# Designing a minibinder against a Fis family regulator

The target is a Fis family transcriptional regulator from Pseudomonadaceae.

Target sequence: MLLTKRDQARIERRLVVTLTEACETAKAEIVGFVWLTHEVDYTAFPASLRVTWVFDTLANKRQALAVGQAERMVELTAVALSEADILVSPVSAHVQFDTEEQYQRAHAGNGQQRLARQRSTRD

Starting minibinder: MSSRSGRVTYQHVIVNPREDAPAARAAVAQFRREAAAQGLPAPDLGRSDDDDIEFELLERDEDGLALYRYEHDGEEWLNLAVRRAQ

Folding the sequences together gives this model.
Amino acid sequence: MLLTKRDQARIERRLVVTLTEACETAKAEIVGFVWLTHEVDYTAFPASLRVTWVFDTLANKRQALAVGQAERMVELTAVALSEADILVSPVSAHVQFDTEEQYQRAHAGNGQQRLARQRSTRD
Amino acid sequence: MSSRSGRVTYQHVIVNPREDAPAARAAVAQFRREAAAQGLPAPDLGRSDDDDIEFELLERDEDGLALYRYEHDGEEWLNLAVRRAQ
């Protein structure tokens, strides 16, 4: 699919709004959830879309996943994408879960010198 | 290294600064470091006739980061917008 710059801008604005609604709902329900990010490569849209739900600590992420809240977050993502007229299947393949420390490392490139924040141990 | 070709990824971070001020501050600081390394122009949420949402630009640098403020359901939110070369 070829998207114009106007189409990309409209999609970006709409996604911010619908995912903000998802964040608002999730913050009322899910302990430790703190923020959300999404990424798109518009030359491969919508297949490239990724939504990442970020927790404060590994312990809170693990607890949420253990009690089945991943399915709730996938559902909230699916609603947000549907409201933005974005169809992907399965939605779970477009959803990721992270913690603040691991997210920073994955996106920082070589910014690891400032690893002063406590790292949660993984299992 | 500046981009010459290849894929550009558009990323948005959504955070509520009232409830998550430390996380919002940390996320902005991290993205400022990443944007400075990339040298790409920031995405522009701008205005649109298709909706009534006003994204207020708080900060933009020349290196591919823009910080917006907006309102949703009576609450203030921040959106950090980043364009990255792949």
């Amino acid at each position: 699919m070829l998207l114009t710059k106007r189409d990309q801008a409209r999609i970006e604005r709409r996604l911010v709004v619908t995912l903000t609604e998802a964040c608002e709902t999730a913050k009322a329900e899910i302990v430790g959830f703190v923020w959300l990010t999404h990424e798109v490569d518009y030359t491969a849209f919508p297949a490239s879309l990724r939504v990442t739900w970020v927790f404060d600590t590994l312990a809170n992420k693990r607890q949420a996943l253990a009690v089945g809240q991943a399915e709730r977050m996938v559902e909230l993502t699916a609603v947000a994408l549907s409201e933005a007229d974005i169809l992907v299947s399965p939605v779970s393949a477009h959803v990721q879960f992270d913690t603040e420390e691991q997210y920073q490392r994955a996106h920082a490139g070589n910014g690891q010198q400032r690893l002063a924040r406590q790292r949660s141990t993984r299992d | 290294m500046s981009s010459r070709s290849g894929r550009v990824t558009y990323q948005h971070v959504i955070v509520n600064p009232r409830e998550d001020a430390p996380a919002a501050r940390a996320a902005v600081a991290q993205f400022r470091r990443e944007a400075a390394a990339q040298g790409l122009p920031a995405p522009d949420l701008g205005r649109s006739d298709d909706d009534d949402i006003e994204f207020e630009l708080l900060e933009r640098d020349e290196d591919g980061l823009a910080l917006y403020r907006y309102e949703h359901d009576g609450e203030e939110w921040l959106n950090l917008a980043v364009r990255r070369a792949q």

Nothing here is measured in the lab; every structure and outcome is a computational prediction.

## Round 1

Against the starting design, our first incumbent, A23H with F55Y and R84Q likely loses heavily on binding. The variant finds no reliable docking position. Of the three original binder residues, only Phe55 makes substantial contact, against target Arg13 and Val16, so its added hydroxyl is one suspect.

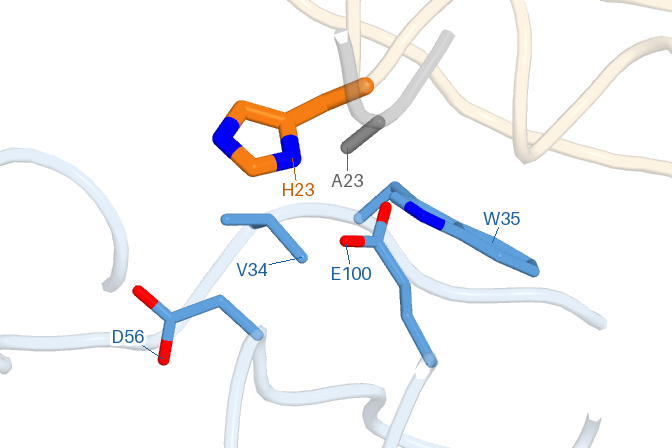
A23H near target Val34, Trp35 and Glu100, with the old side chain gray, the new one orange and target residues blue. Only one of the repeated predictions is pictured each time, with dashes for its possible hydrogen bonds; only those that persist from model to model count as bonds in the text.

## Round 2

It seems that A23Q, D51S and F55Q are very unfavorable to predicted binding. Again no convincing complex forms. Ser51 gives up the charge that pairs with target Arg13, and Gln55 offers a polar amide where target Val16 meets a hydrophobic ring. Either could matter.

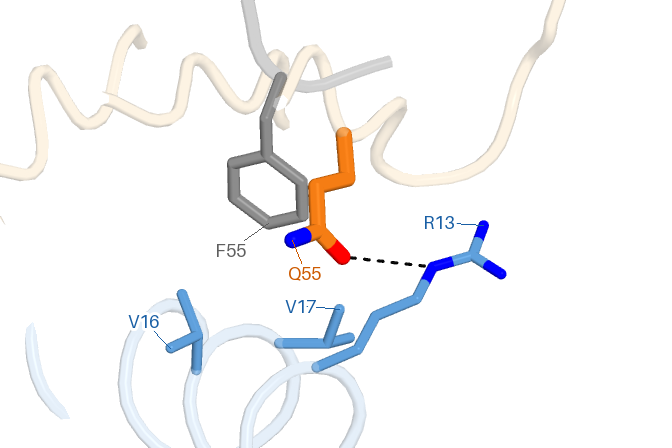
F55Q beside target Arg13, Val16 and Val17.

## Round 3

Q11S, G46Y and I53E versus the incumbent: predicted to be much weaker. Binder Gln11 hydrogen-bonds to target Thr37 and Glu39, which the shorter serine fails to do. Glu53 abandons isoleucine's contacts with target Arg13 and Val17. Tyr46 does settle against target Glu12 and Arg13, but the binder shifts.

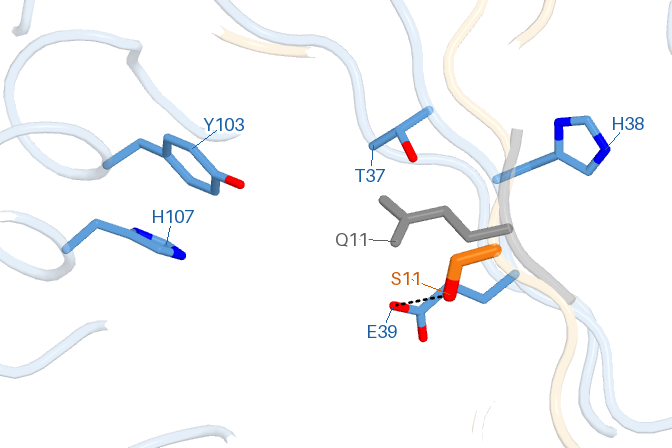
Q11S beside target Thr37, His38 and Glu39.

## Round 4

H12N with A23R is predicted to be unfavorable for binding. Asn12 preserves the first binder strand's backbone pairing with target His38 but loses histidine's packing against target Glu12 and Val16. Arg23 gains a salt bridge to target Glu100, while binder Ile14 loses touch with target Cys23.

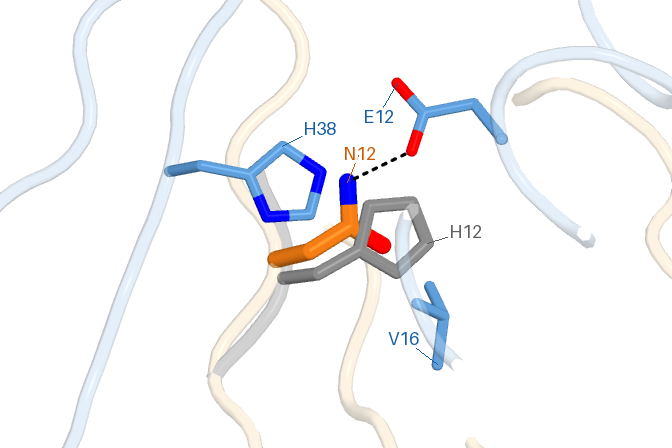
H12N among target Glu12, Val16 and His38.

## Round 5

Against the incumbent, H12N with A35L and F55L likely wins on binding, and all three carry forward. Asn12 again holds the strand pairing, so the previous loss probably involves its companion. Leu55 keeps phenylalanine's contacts with target Arg13 and Val16, suggesting that an aliphatic side chain suffices. Leu35 has no lasting target contact, and these contacts don't explain the gain.

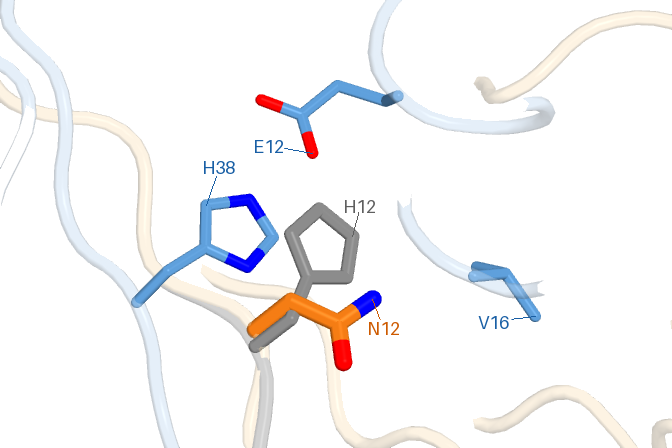
H12N with target Glu12, Val16 and His38.

## Round 6

It seems that A27L, E54P and D73R are favorable to predicted binding, and this variant becomes the incumbent. None of the replaced residues touches the target consistently. Now Leu27, on the binder's first helix, reaches target Trp35, and Arg73 forms salt bridges with target Glu21 and Glu24. Both are sensible chemical matches, though neither is tested alone. Pro54 stays off the interface.

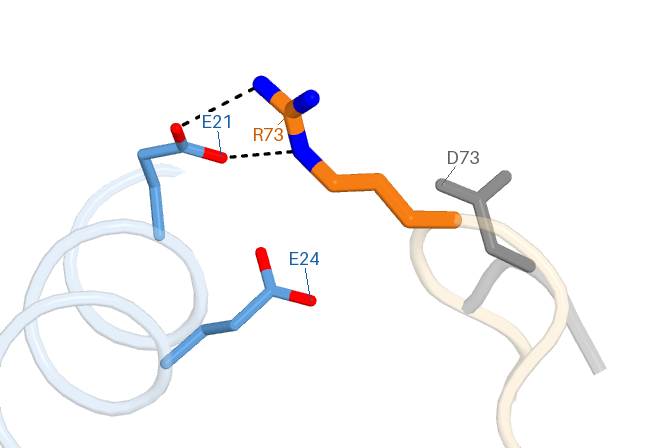
D73R beside target Glu21 and Glu24.

## Round 7

D20E and E34Y versus the incumbent: much weaker in prediction. No dependable binding mode emerges. Binder Asp20 forms a salt bridge with target Lys27, and Glu34 hydrogen-bonds to target Tyr103 and His107. Lengthening the first may spoil its geometry, while the second trades a carboxylate for a bulky ring.

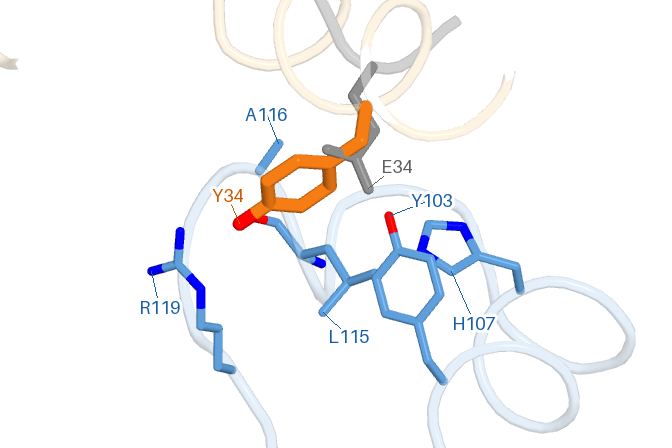
E34Y, overlaid on the incumbent's pose, near target Tyr103 and His107.

## Round 8

Q11R with E34H is predicted to be highly unfavorable for binding. The binder's placement becomes uncertain. Arginine might seem suited to target Glu39, but it may be too long to reproduce Gln11's hydrogen bond to target Thr37. His34 also removes the acid facing target Tyr103 and His107.

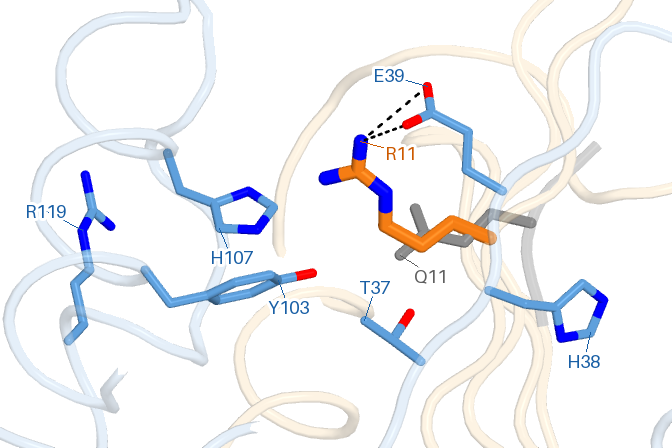
Q11R near target Thr37, His38 and Glu39.

## Round 9

Against the incumbent, E19K, E34R and R83Q likely lose badly on binding. No credible complex is modelled. Gln83 removes a positive charge near target Lys5, but Lys19 puts one where glutamate pairs with target Lys27. Binder Glu34 has now been replaced three ways, always in losing combinations, which hints that it matters.

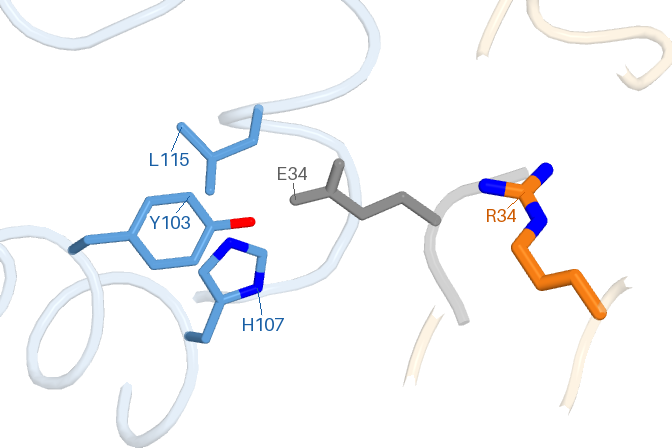
E34R, overlaid on the incumbent's pose, near target Tyr103 and His107.

## Round 10

It seems that T9V and E19R are strongly unfavorable to predicted binding. Val9 rests against target Glu39 as threonine does. Arg19, however, swaps its salt-bridge partner from target Lys27 to Glu24, and the binder moves. With the previous round, this suggests keeping binder position 19 acidic.

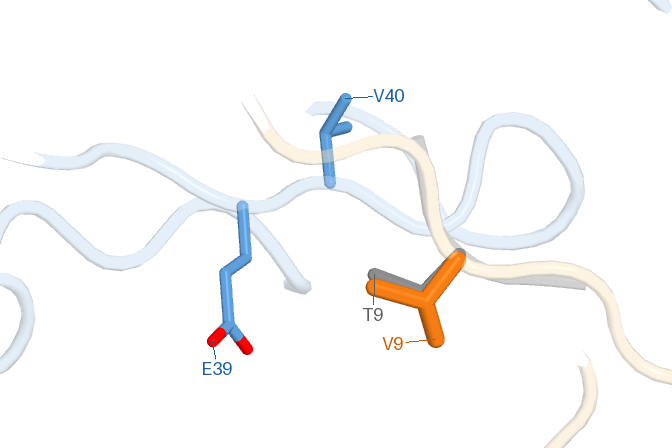
T9V beside target Glu39 and Val40.

## Round 11

L55A, Y70F and R84K versus the incumbent: expected to be far weaker. The variant cannot be docked with confidence. Phe70 lacks the hydroxyl that bonds to target Thr20, and Ala55 removes most of a side chain lying against target Arg13. Binder Arg84 has no regular target partner, making its replacement a less obvious cause.

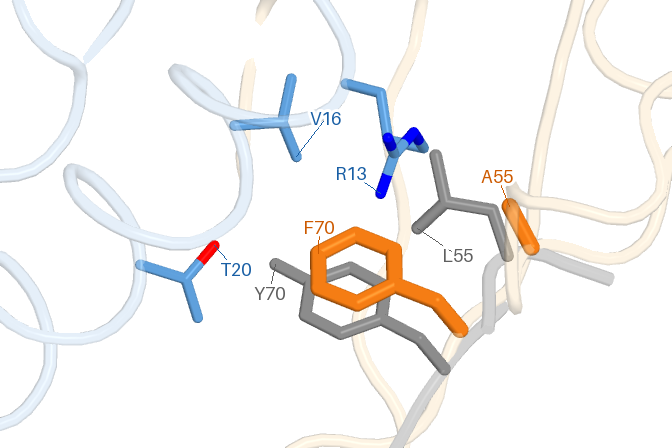
Y70F and L55A near target Arg13, Val16 and Thr20.

## Round 12

I14V with Q30E and R84V is predicted to be very unfavorable for binding. Binder Ile14 fills a largely hydrophobic patch formed by target Val16, Leu19, Thr20, Cys23 and Leu36. Valine, one carbon smaller, misses Val16 and Leu19. Glu30 also loses glutamine's hydrogen bond to target His107, so the blame may be shared. Val84 remains unengaged.

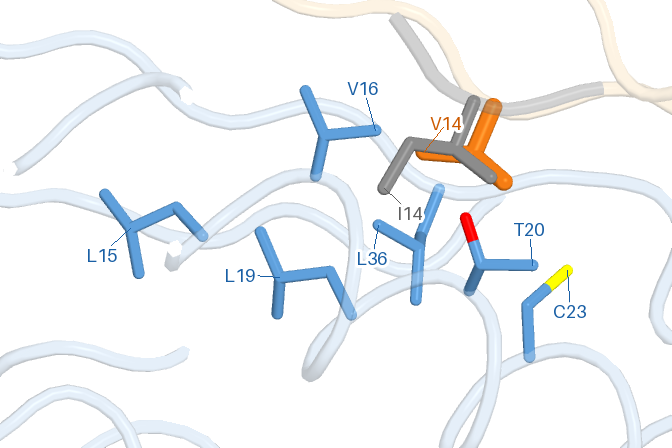
I14V among target Val16, Leu19, Thr20, Cys23 and Leu36.

## Round 13

Against the incumbent, V15M with P17A likely wins on binding, and both are kept. Met15 lies against target Trp35, as valine does, and its flexible side chain may fit the ring better. Position 17 stays clear of the target either way. Elsewhere binder Asp52 gains a salt bridge to target Arg13 while Ile14 sheds some packing, leaving the cause unclear.

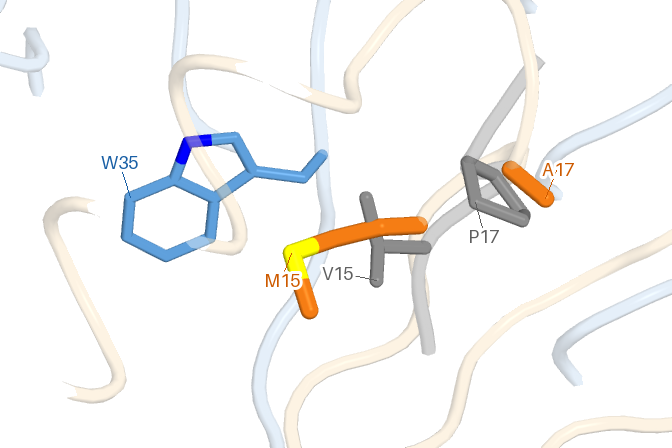
V15M and P17A, with target Trp35.

## Round 14

It seems that V13E and F31H, placed in the incumbent, are very unfavorable to predicted binding. No well-defined complex results. Binder Val13 sits against target Trp35 and Thr37, probably a poor place to bury a charge. Phe31 only grazes target Tyr103, though histidine there might disturb the binder's own fold.

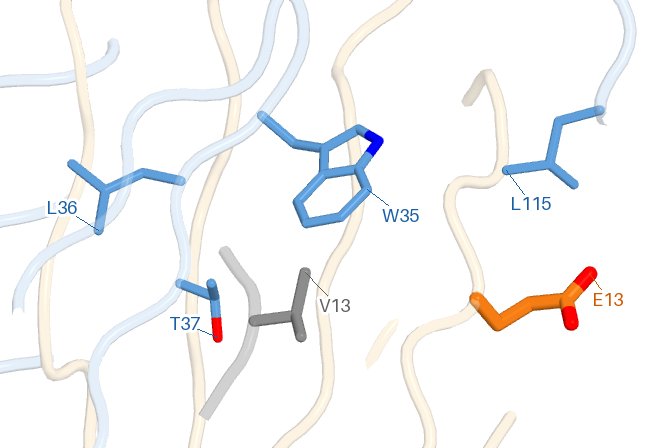
V13E, overlaid on the incumbent's pose, near target Trp35, Leu36 and Thr37.

## Round 15

N12H, A23R and I53N versus the incumbent: about equivalent in prediction, so the incumbent stays. His12 maintains the strand pairing, and Asn53 still touches target Val17. Arg23 again bridges to target Glu100, but binder Arg7 loses its bridge to target Asp41. A new ion pair evidently need not improve the whole interface.

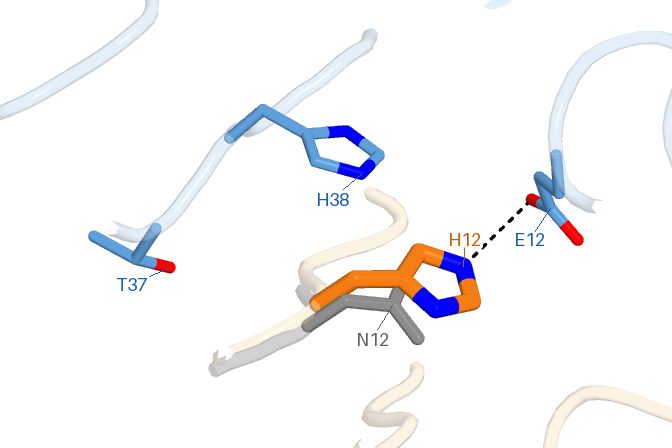
N12H beside target Glu12, Thr37 and His38.

## Round 16

R7P with R73Y is predicted to be roughly neutral for binding, and neither is adopted. Pro7 gives up the salt bridge to target Asp41, and Tyr73 loses the contacts with target Glu21 and Glu24. Both bridges appear dispensable here, which cautions against crediting Arg73 for round 6.

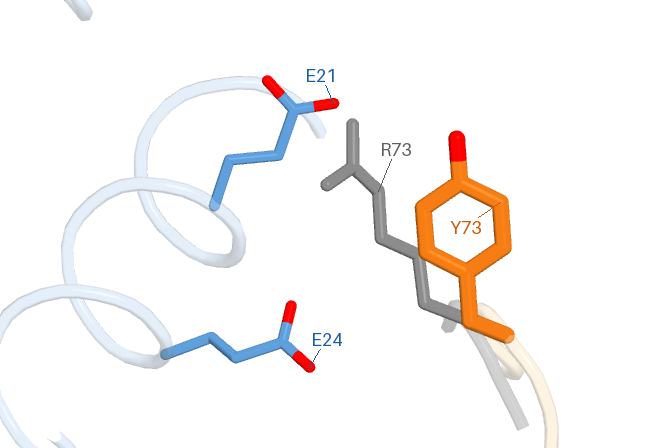
R73Y near target Glu21 and Glu24.

## Round 17

Against the incumbent, Q11S, N12R and W77Q likely lose by a wide margin on binding. The model settles on no trustworthy arrangement. Ser11 shortens a hydrogen-bonding side chain, and Arg12 may crowd the strand pairing. Gln77 removes a broad ring covering target Thr20, Cys23, Glu24 and Lys27.

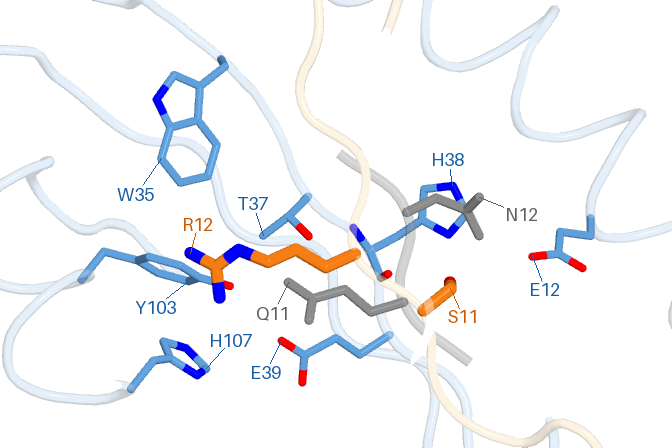
N12R and Q11S, overlaid on the incumbent's pose, near target Glu12, Thr37, His38 and Glu39.

## Round 18

It seems that Q11H and V13I are strongly unfavorable to predicted binding. His11 still touches target Glu39 but loses both of glutamine's hydrogen bonds. Ile13 keeps target Trp35 but loses Thr37, and the binder shifts. This stretch of strand apparently tolerates little change in shape.

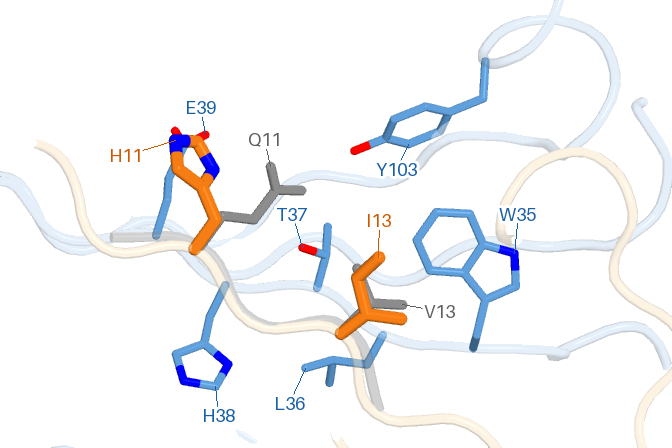
Q11H and V13I beside target Trp35, Thr37 and Glu39.

## What this target wants

The best design comes from round 13 and carries H12N, V15M, P17A, A27L, A35L, E54P, F55L and D73R. It is predicted to bind far better than the start, with a confidently modelled interface.

Final sequence: MSSRSGRVTYQNVIMNAREDAPAARALVAQFRRELAAQGLPAPDLGRSDDDDIPLELLERDEDGLALYRYEHRGEEWLNLAVRRAQ

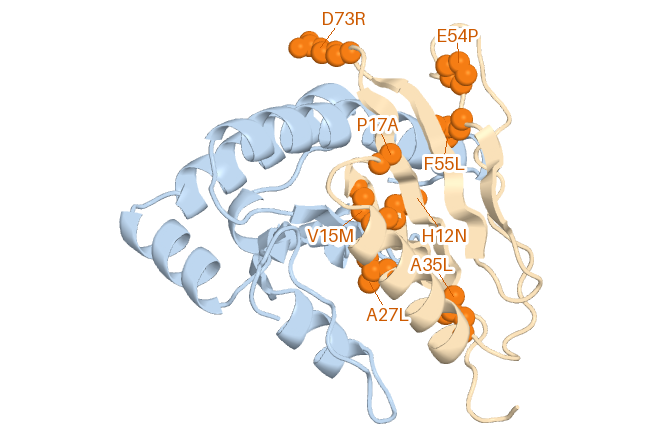
The final complex, with the target pale blue, the binder pale orange and side chains that differ from the start as orange spheres.

Because every round combines substitutions, preferences at single positions are inferences. The predictions favor a binder strand whose residues 10, 12 and 14 pair through the backbone with target Val40, His38 and Leu36. Along it they favor Gln11 for target Thr37 and Glu39, asparagine or histidine at 12, a compact Val13, and Ile14 against the neighboring target helix.

They also favor hydrophobic cover for target Trp35, supplied by binder Val13, Met15 and Leu27, and binder Tyr70 and Trp77 over the helix face around target Thr20. Leucine or phenylalanine suits binder position 55. Acids are preferred at binder 19 and 20, facing target Lys27, and at 34, beside target His107.

The predictions argue against positive charge at binder 19, charge at 13, replacing Gln11 or Glu34, and trimming the hydrophobic contacts. Salt bridges from binder positions 7, 23 and 73 appear optional.